# Designing a minibinder for holo-[acyl-carrier-protein] synthase

The target is bacterial holo-[acyl-carrier-protein] synthase: MIKGIGVDIVEISRIKEAVSRYGDRFLKRVFTQKELSYCQAHKAIRFPELAVRFAAKEAYAKANGTGITATLSWKHIEIVNDKAGKPHIYINGKKKPKIHVSLSHERNTAIAFVVME

The starting minibinder is: MVPDEEVDRSARRVAREYEDEVRGGMPEGQISLLALIGALEVYPDEAAADRFFERARAEMMRRAEEAARQ

Predicted structure:
Amino acid sequence: MIKGIGVDIVEISRIKEAVSRYGDRFLKRVFTQKELSYCQAHKAIRFPELAVRFAAKEAYAKANGTGITATLSWKHIEIVNDKAGKPHIYINGKKKPKIHVSLSHERNTAIAFVVME
Amino acid sequence: MVPDEEVDRSARRVAREYEDEVRGGMPEGQISLLALIGALEVYPDEAAADRFFERARAEMMRRAEEAARQ
Repeated sequence: MIKGIGVDIVEISRIKEAVSRYGDRFLKRVFTQKELSYCQAHKAIRFPELAVRFAAKEAYAKANGTGITATLSWKHIEIVNDKAGKPHIYINGKKKPKIHVSLSHERNTAIAFVVME
Repeated sequence: MVPDEEVDRSARRVAREYEDEVRGGMPEGQISLLALIGALEVYPDEAAADRFFERARAEMMRRAEEAARQ
């Protein structure tokens, strides 16, 4: 039984601009350290990977029916890739196998789709 | 501490600035991102930034919902 569905789209350039202007104030408010480690190579930030994770957090909030709030949300929703590269959603540190996520990006567009069983 | 009236005024100004885009179908994540960017730009104090974020996002969402019903 599907209990919720959410999709969201974000412009990668807006994520890049936010990081360029606000640095850690933006990054640490939105992303967990594990997410940042995955999205940062030795020399550069992988902006499409940051953007799809931002979209995934929003898509989850839509599927959950609550939306993102200032006191709850981005860091409570964590996207972690397994060894095969498949993304999984963790909520408050707990893996949620009944919550599915798919990520895609092209040029300046990042999209995420979340289904909750 | 920033007065609530100032935060409200700033949030409404940002929502008006993006009104055409929001009414034309801006994704919710982009609304959240713009509200967060506005908060970071204007308010170094995190409490004021949080209040701004919530109010600006809510106002833009309200305008988007209003347009969808038309």

The structures here are computed rather than measured, so read every effect on binding as a prediction.

## Both ends of helix 2

The first round mutates the binder's leucine 40 to arginine and glutamate 41 to serine. Leu40 nestles against the target's Tyr22, Arg25 and Phe26, while Glu41 touches Tyr22 and forms a salt bridge with the target's Arg21. The pair makes for a far worse predicted binder, and the starting design remains the baseline, the best so far. The mutant cannot be placed reliably on the target, but a positive charge among aromatic rings and arginines is a plausible cause.

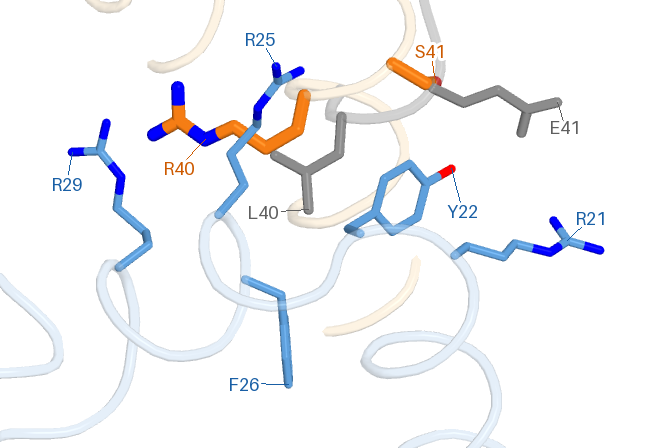
Leucine 40 to arginine and glutamate 41 to serine, with old side chains in gray, new ones in orange and the target's Arg21, Tyr22, Arg25, Phe26 and Arg29 in blue. Each close-up shows one of several predicted models, with close polar atoms joined by dashes; the description keeps to bonds found in a majority of the models.

Next comes glycine 29 to proline, where the glycine backbone hydrogen-bonds to the target's Asp8. Predicted binding suffers, so glycine stays. Proline touches the target's Asp8, Ile9, Val10, Phe54 and Glu58, but it has no backbone NH to donate, and the lost hydrogen bond probably outweighs the added contact.

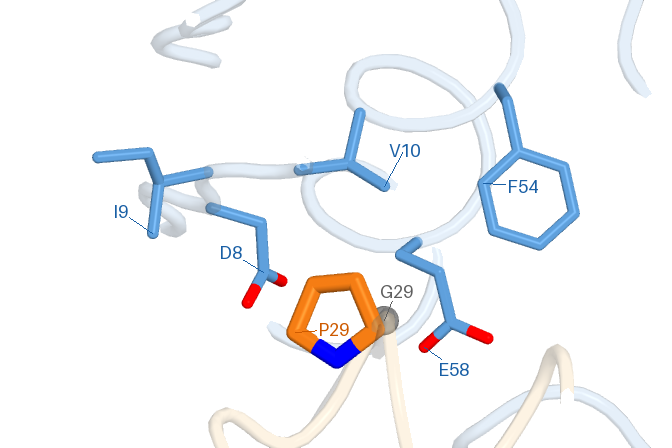
Glycine 29 to proline, with the target's Asp8, Ile9, Val10, Phe54 and Glu58.

## Helix 3 and the middle of helix 2

This round changes glutamate 46 to aspartate and glutamate 54 to leucine. Glu46 has no lasting target contact, and Glu54 rests against the target's Ala70. The predicted effect is an improvement, and both mutations join the baseline. Asp46 forms salt bridges with the target's Arg25 and Arg29, while Leu54 lies along its Thr69 and Ala70. Either the charge pairing or the greasier side chain could be responsible.

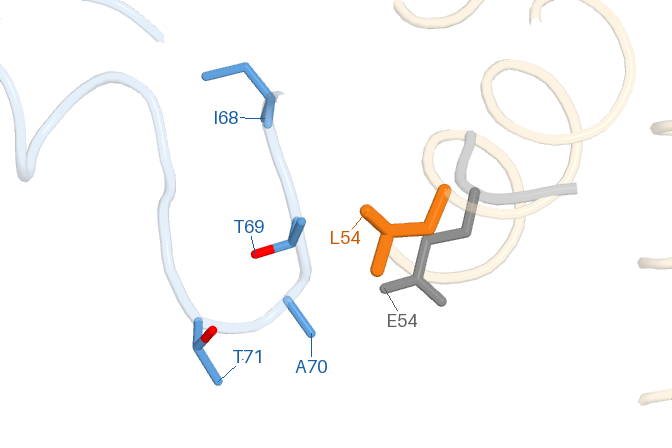
Glutamate 54 to leucine, with the target's Ile68, Thr69, Ala70 and Thr71.

Isoleucine 37 to methionine alters a residue touching the target's Ala18. Make this swap and predicted binding goes up, so it is kept. Met37 also reaches the target's Glu17 and Tyr22, with a backbone-mediated hydrogen bond to the latter. A longer, unbranched side chain seems to fit this helical surface better.

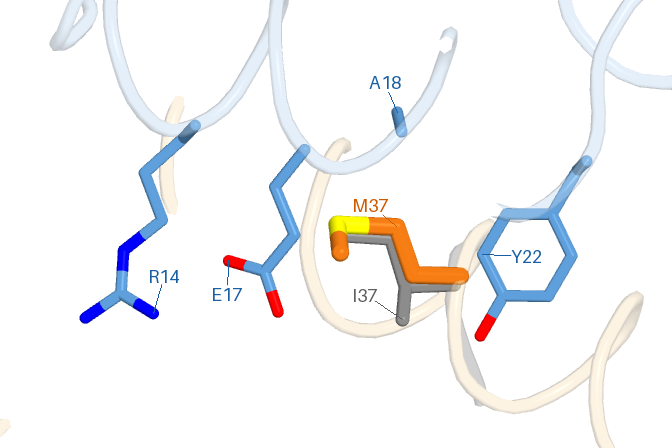
Isoleucine 37 to methionine, with the target's Arg14, Glu17, Ala18 and Tyr22.

Now we try glutamate 28 to methionine and phenylalanine 53 to methionine. Glu28 touches the target's Lys62 but sits near its like-charged Glu58; Phe53 contacts the target's Ile68 and Trp74. The model expects binding to fall, and the baseline stands. Met28 retains Lys62 and gains a backbone hydrogen bond to the target's Asp8, while Met53 loses Ile68. Either replacement may be a poor fit.

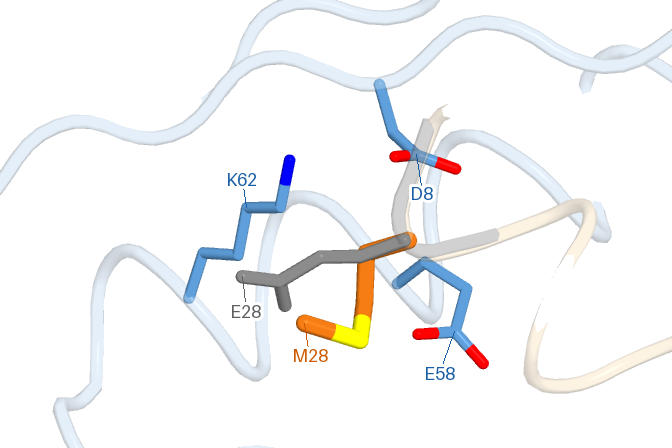
Glutamate 28 to methionine, with the target's Asp8, Glu58 and Lys62.

The next pair is methionine 37 to lysine and phenylalanine 53 to tyrosine, at residues facing the target's Glu17, Ala18 and Tyr22, and its Ile68 and Trp74, respectively. This makes for a worse predicted binder and is dropped. Lys37 forms a salt bridge with Glu17, and Tyr53 keeps the old ring's partners. Polar groups may be costly to bury here, though the two effects cannot be separated.

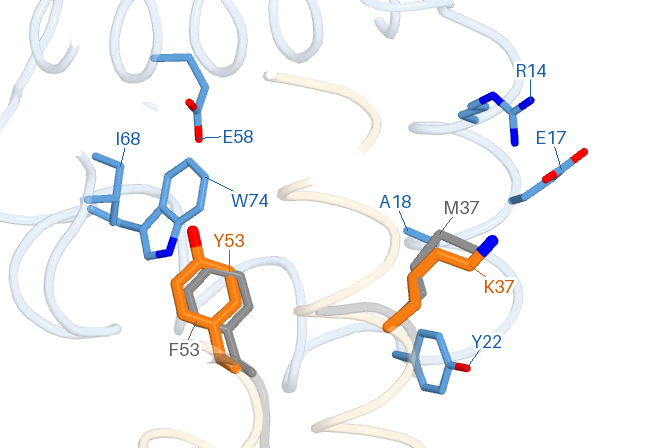
Methionine 37 to lysine and phenylalanine 53 to tyrosine, with the target's Glu17, Ala18, Tyr22, Ile68 and Trp74.

## The loops and their neighbors

Glutamate 21 to alanine comes with proline 27 to valine. The binder's Glu21 forms a salt bridge with the target's Arg14, and Pro27 leans on the target's Ile9. Predicted binding suffers, and neither is kept. Ala21 loses the bridge, and Val27 only grazes the target's Asp8 and Ile9. Proline's rigidity may help hold this loop against the target's strand.

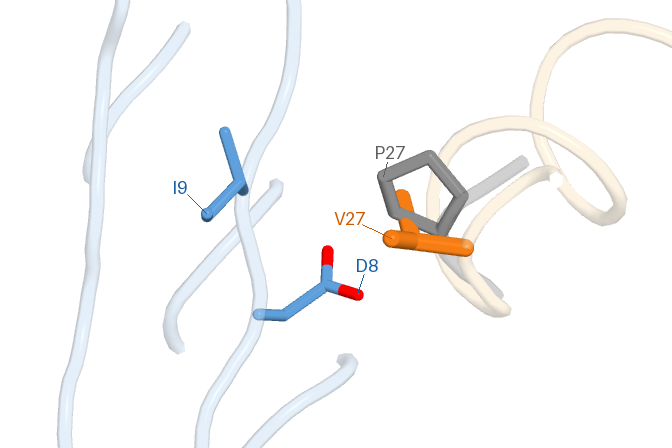
Proline 27 to valine, with the target's Asp8 and Ile9.

Proline 44 to glutamate changes a loop residue that just brushes the target's Arg25. Judged against the baseline, the predicted effect is about neutral, so proline stays. Glu44 is equally peripheral, suggesting that an opposite charge adds little unless it is positioned to pair.

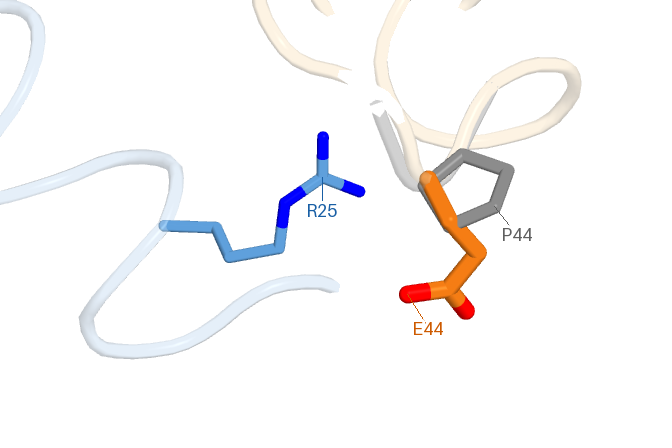
Proline 44 to glutamate, with the target's Arg25.

The following round combines glutamate 21 to arginine, glutamate 28 to serine and arginine 63 to isoleucine. Glu21 pairs with the target's Arg14, Glu28 lies by its Glu58 and Lys62, and Arg63 has no regular partner. With these changes, predicted binding goes up, and all three enter the baseline. Ser28 hydrogen-bonds to the target's Asp8, Glu58 and Lys62, while Ile63 stays clear. The binder's new Arg21 puts a like charge near Arg14, so the old salt bridge looks dispensable. Serine is the likeliest contributor, though it is not tested alone.

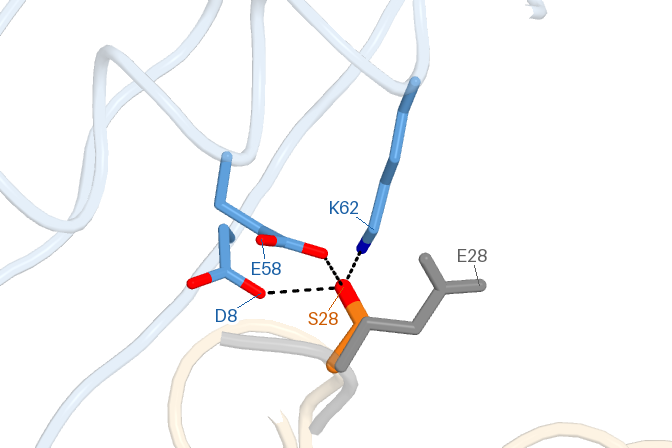
Glutamate 28 to serine, with the target's Asp8, Glu58 and Lys62.

## The faces of helices 2 and 3

Next are glutamate 41 to asparagine and phenylalanine 53 to valine. Glu41 pairs with the target's Arg21 and hydrogen-bonds to its Tyr22; Phe53 meets the target's Ile68 and Trp74. The model expects binding to roughly hold, and the baseline is unchanged. Asn41 merely touches Tyr22, and Val53 keeps only Trp74. The binder's Leu36 shifts from the target's Phe26 to Arg29, Val30 and Phe54, perhaps compensating.

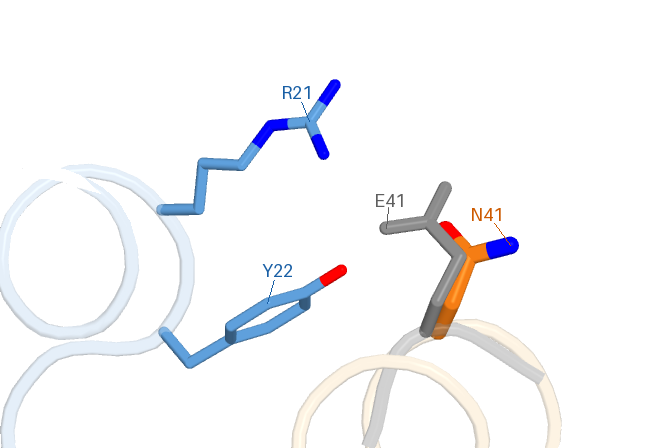
Glutamate 41 to asparagine, with the target's Arg21 and Tyr22.

Leucine 34 to tyrosine and leucine 54 to threonine replace residues touching the target's Arg14 and Thr69, respectively. They make for an essentially unchanged predicted binder and are not adopted. Tyr34 adds a hydrogen bond to Arg14, while Thr54 only skims the target's Thr69 and Ala70. A gain and a loss may cancel, or neither may matter much.

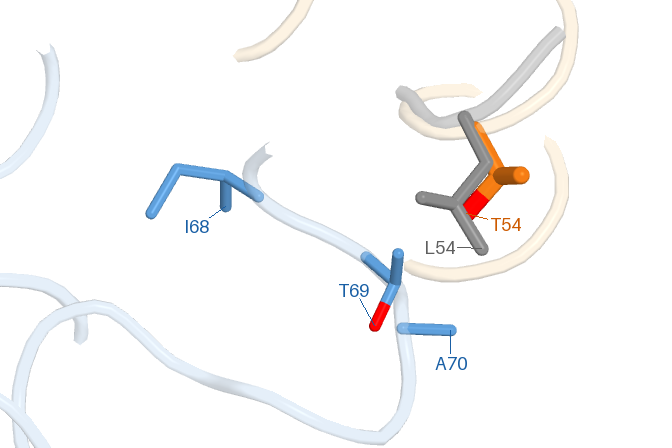
Leucine 54 to threonine, with the target's Ile68, Thr69 and Ala70.

Methionine 37 to isoleucine revisits a side chain now spanning the target's Arg14, Glu17, Ala18 and Tyr22. Predicted binding suffers, so methionine stays. Ile37 reaches only Ala18 and Tyr22, and both it and the binder's Glu41 lack the previous hydrogen bonds to Tyr22. Again, reach appears to matter.

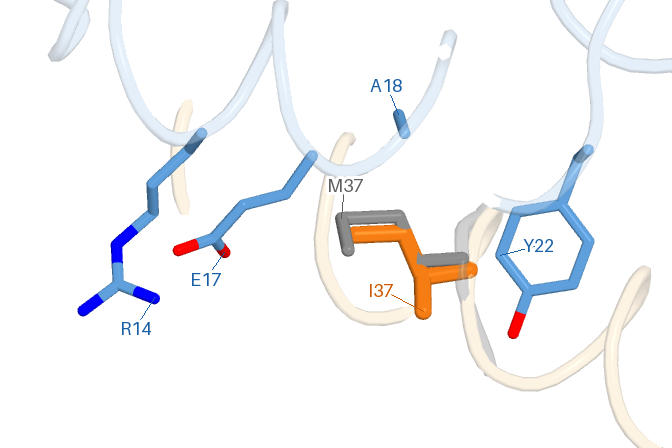
Methionine 37 to isoleucine, with the target's Arg14, Glu17, Ala18 and Tyr22.

The same methionine 37 to isoleucine is then paired with arginine 57 to tyrosine, where Arg57 forms a salt bridge with the target's Glu58. The predicted effect is a reduction, and both are discarded. Ile37 covers less surface, as before. Tyr57 trades the bridge for contact with the target's Gly67 and Ile68, including a hydrogen bond to the Ile68 backbone. That does not rescue the design, but tyrosine's own effect is unclear.

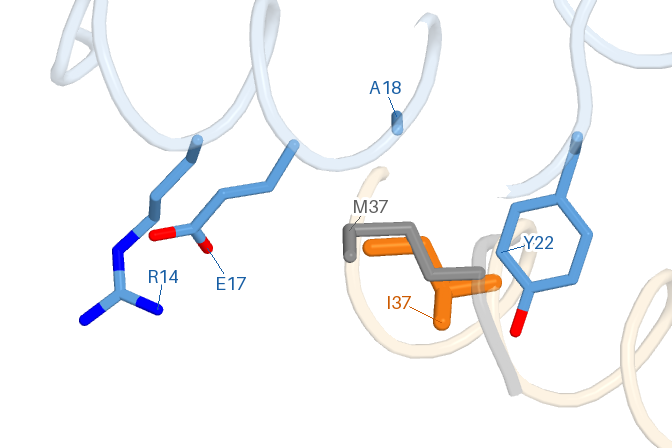
Methionine 37 to isoleucine, with the target's Arg14, Glu17, Ala18 and Tyr22.

## Around the target's Arg25 and Arg29

Proline 44 to leucine and alanine 49 to valine change residues that graze the target's Arg25 and Arg29, respectively. Make both and predicted binding goes up, giving a new baseline. Leu44 remains peripheral, but Val49 settles against Arg29. Arginine's long stem offers a nonpolar surface, which may explain the gain, although leucine could also contribute.

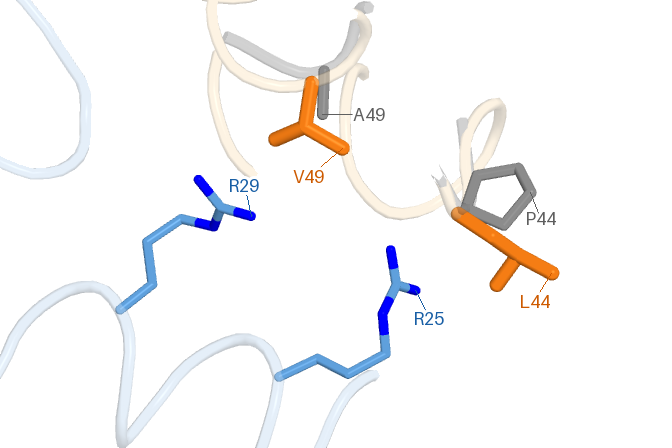
Alanine 49 to valine and proline 44 to leucine, with the target's Arg25 and Arg29.

Glycine 24 to alanine, valine 42 to lysine and alanine 47 to aspartate all alter positions with no persistent target contact. The model expects binding to fall sharply, and all are rejected. The new residues stay off the target too, while the binder's Phe53 and Leu54 lose the target's Ile68 and Thr69, respectively. The contacts hardly explain so large a drop; the binder's own fold may be disturbed.

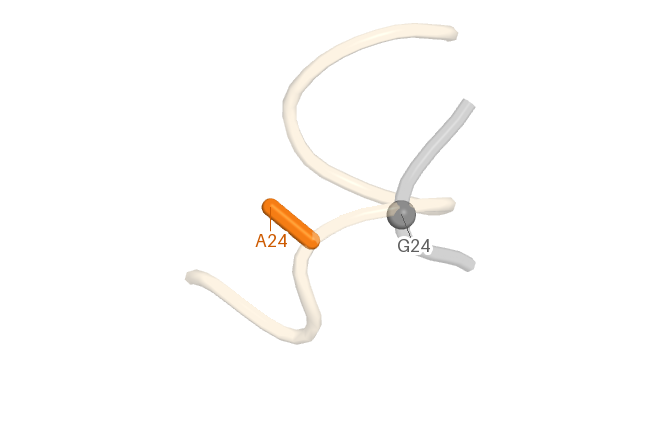
Glycine 24 to alanine, with the old binder laid onto the new pose and no target residue near enough to draw.

Leucine 40 to isoleucine is tried with aspartate 50 to serine. Leu40 sits among the target's Tyr22, Arg25 and Phe26, while Asp50 forms a salt bridge with its Arg29 and a hydrogen bond with its Thr71. The pair makes for a worse predicted binder and is left out. Ile40 keeps leucine's partners, but Ser50 scarcely reaches Arg29. The lost polar contacts are the likelier cause, though isoleucine's branching could also hurt.

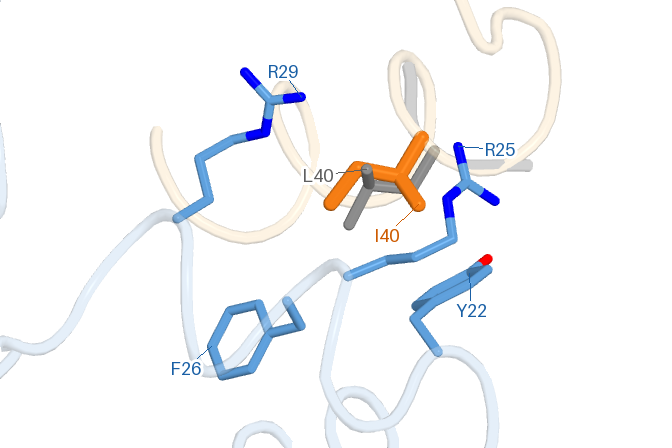
Leucine 40 to isoleucine, with the target's Tyr22, Arg25, Phe26 and Arg29.

## What this target wants

The best design carries Arg21, Ser28, Met37, Leu44, Asp46, Val49, Leu54 and Ile63, and is predicted to bind far better than the start: MVPDEEVDRSARRVAREYEDRVRGGMPSGQISLLALMGALEVYLDDAAVDRFFLRARAEMMRIAEEAARQ

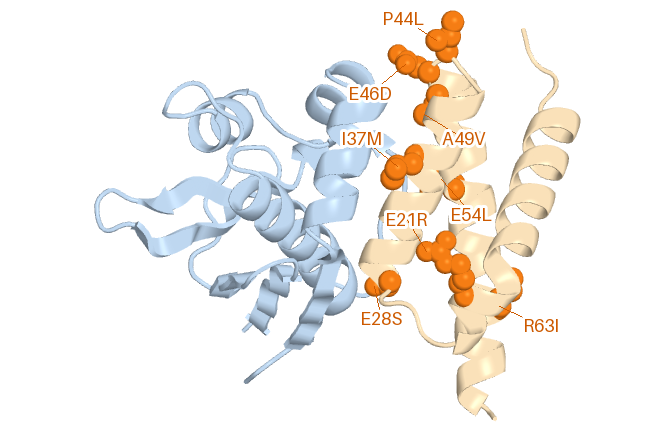
The final complex, with the target in pale blue, the binder in pale orange and side chains that differ from the start as orange spheres.

The predictions favor a nonpolar face on helix 2, with Leu33 (never varied), Met37 and Leu40 covering the target's surface around Ile15, Ala18, Tyr22 and Phe26. The clearest lessons come from single mutations: long, flexible methionine beats isoleucine at 37, and glycine beats proline at 29, where the backbone bonds to the target's Asp8.

Combined mutations give softer evidence. They favor a small polar residue at 28 among the target's Asp8, Glu58 and Lys62, and aspartates at 46 and 50 with valine at 49 around its Arg29. Phe53 and Leu54 cover the target's stretch from Ile68 to Trp74, though smaller residues there are tolerated in some combinations.

The models argue for caution with positive charges at 37 and 40, with replacing Pro27 or Asp50, and with assuming that positions away from the interface are free to change.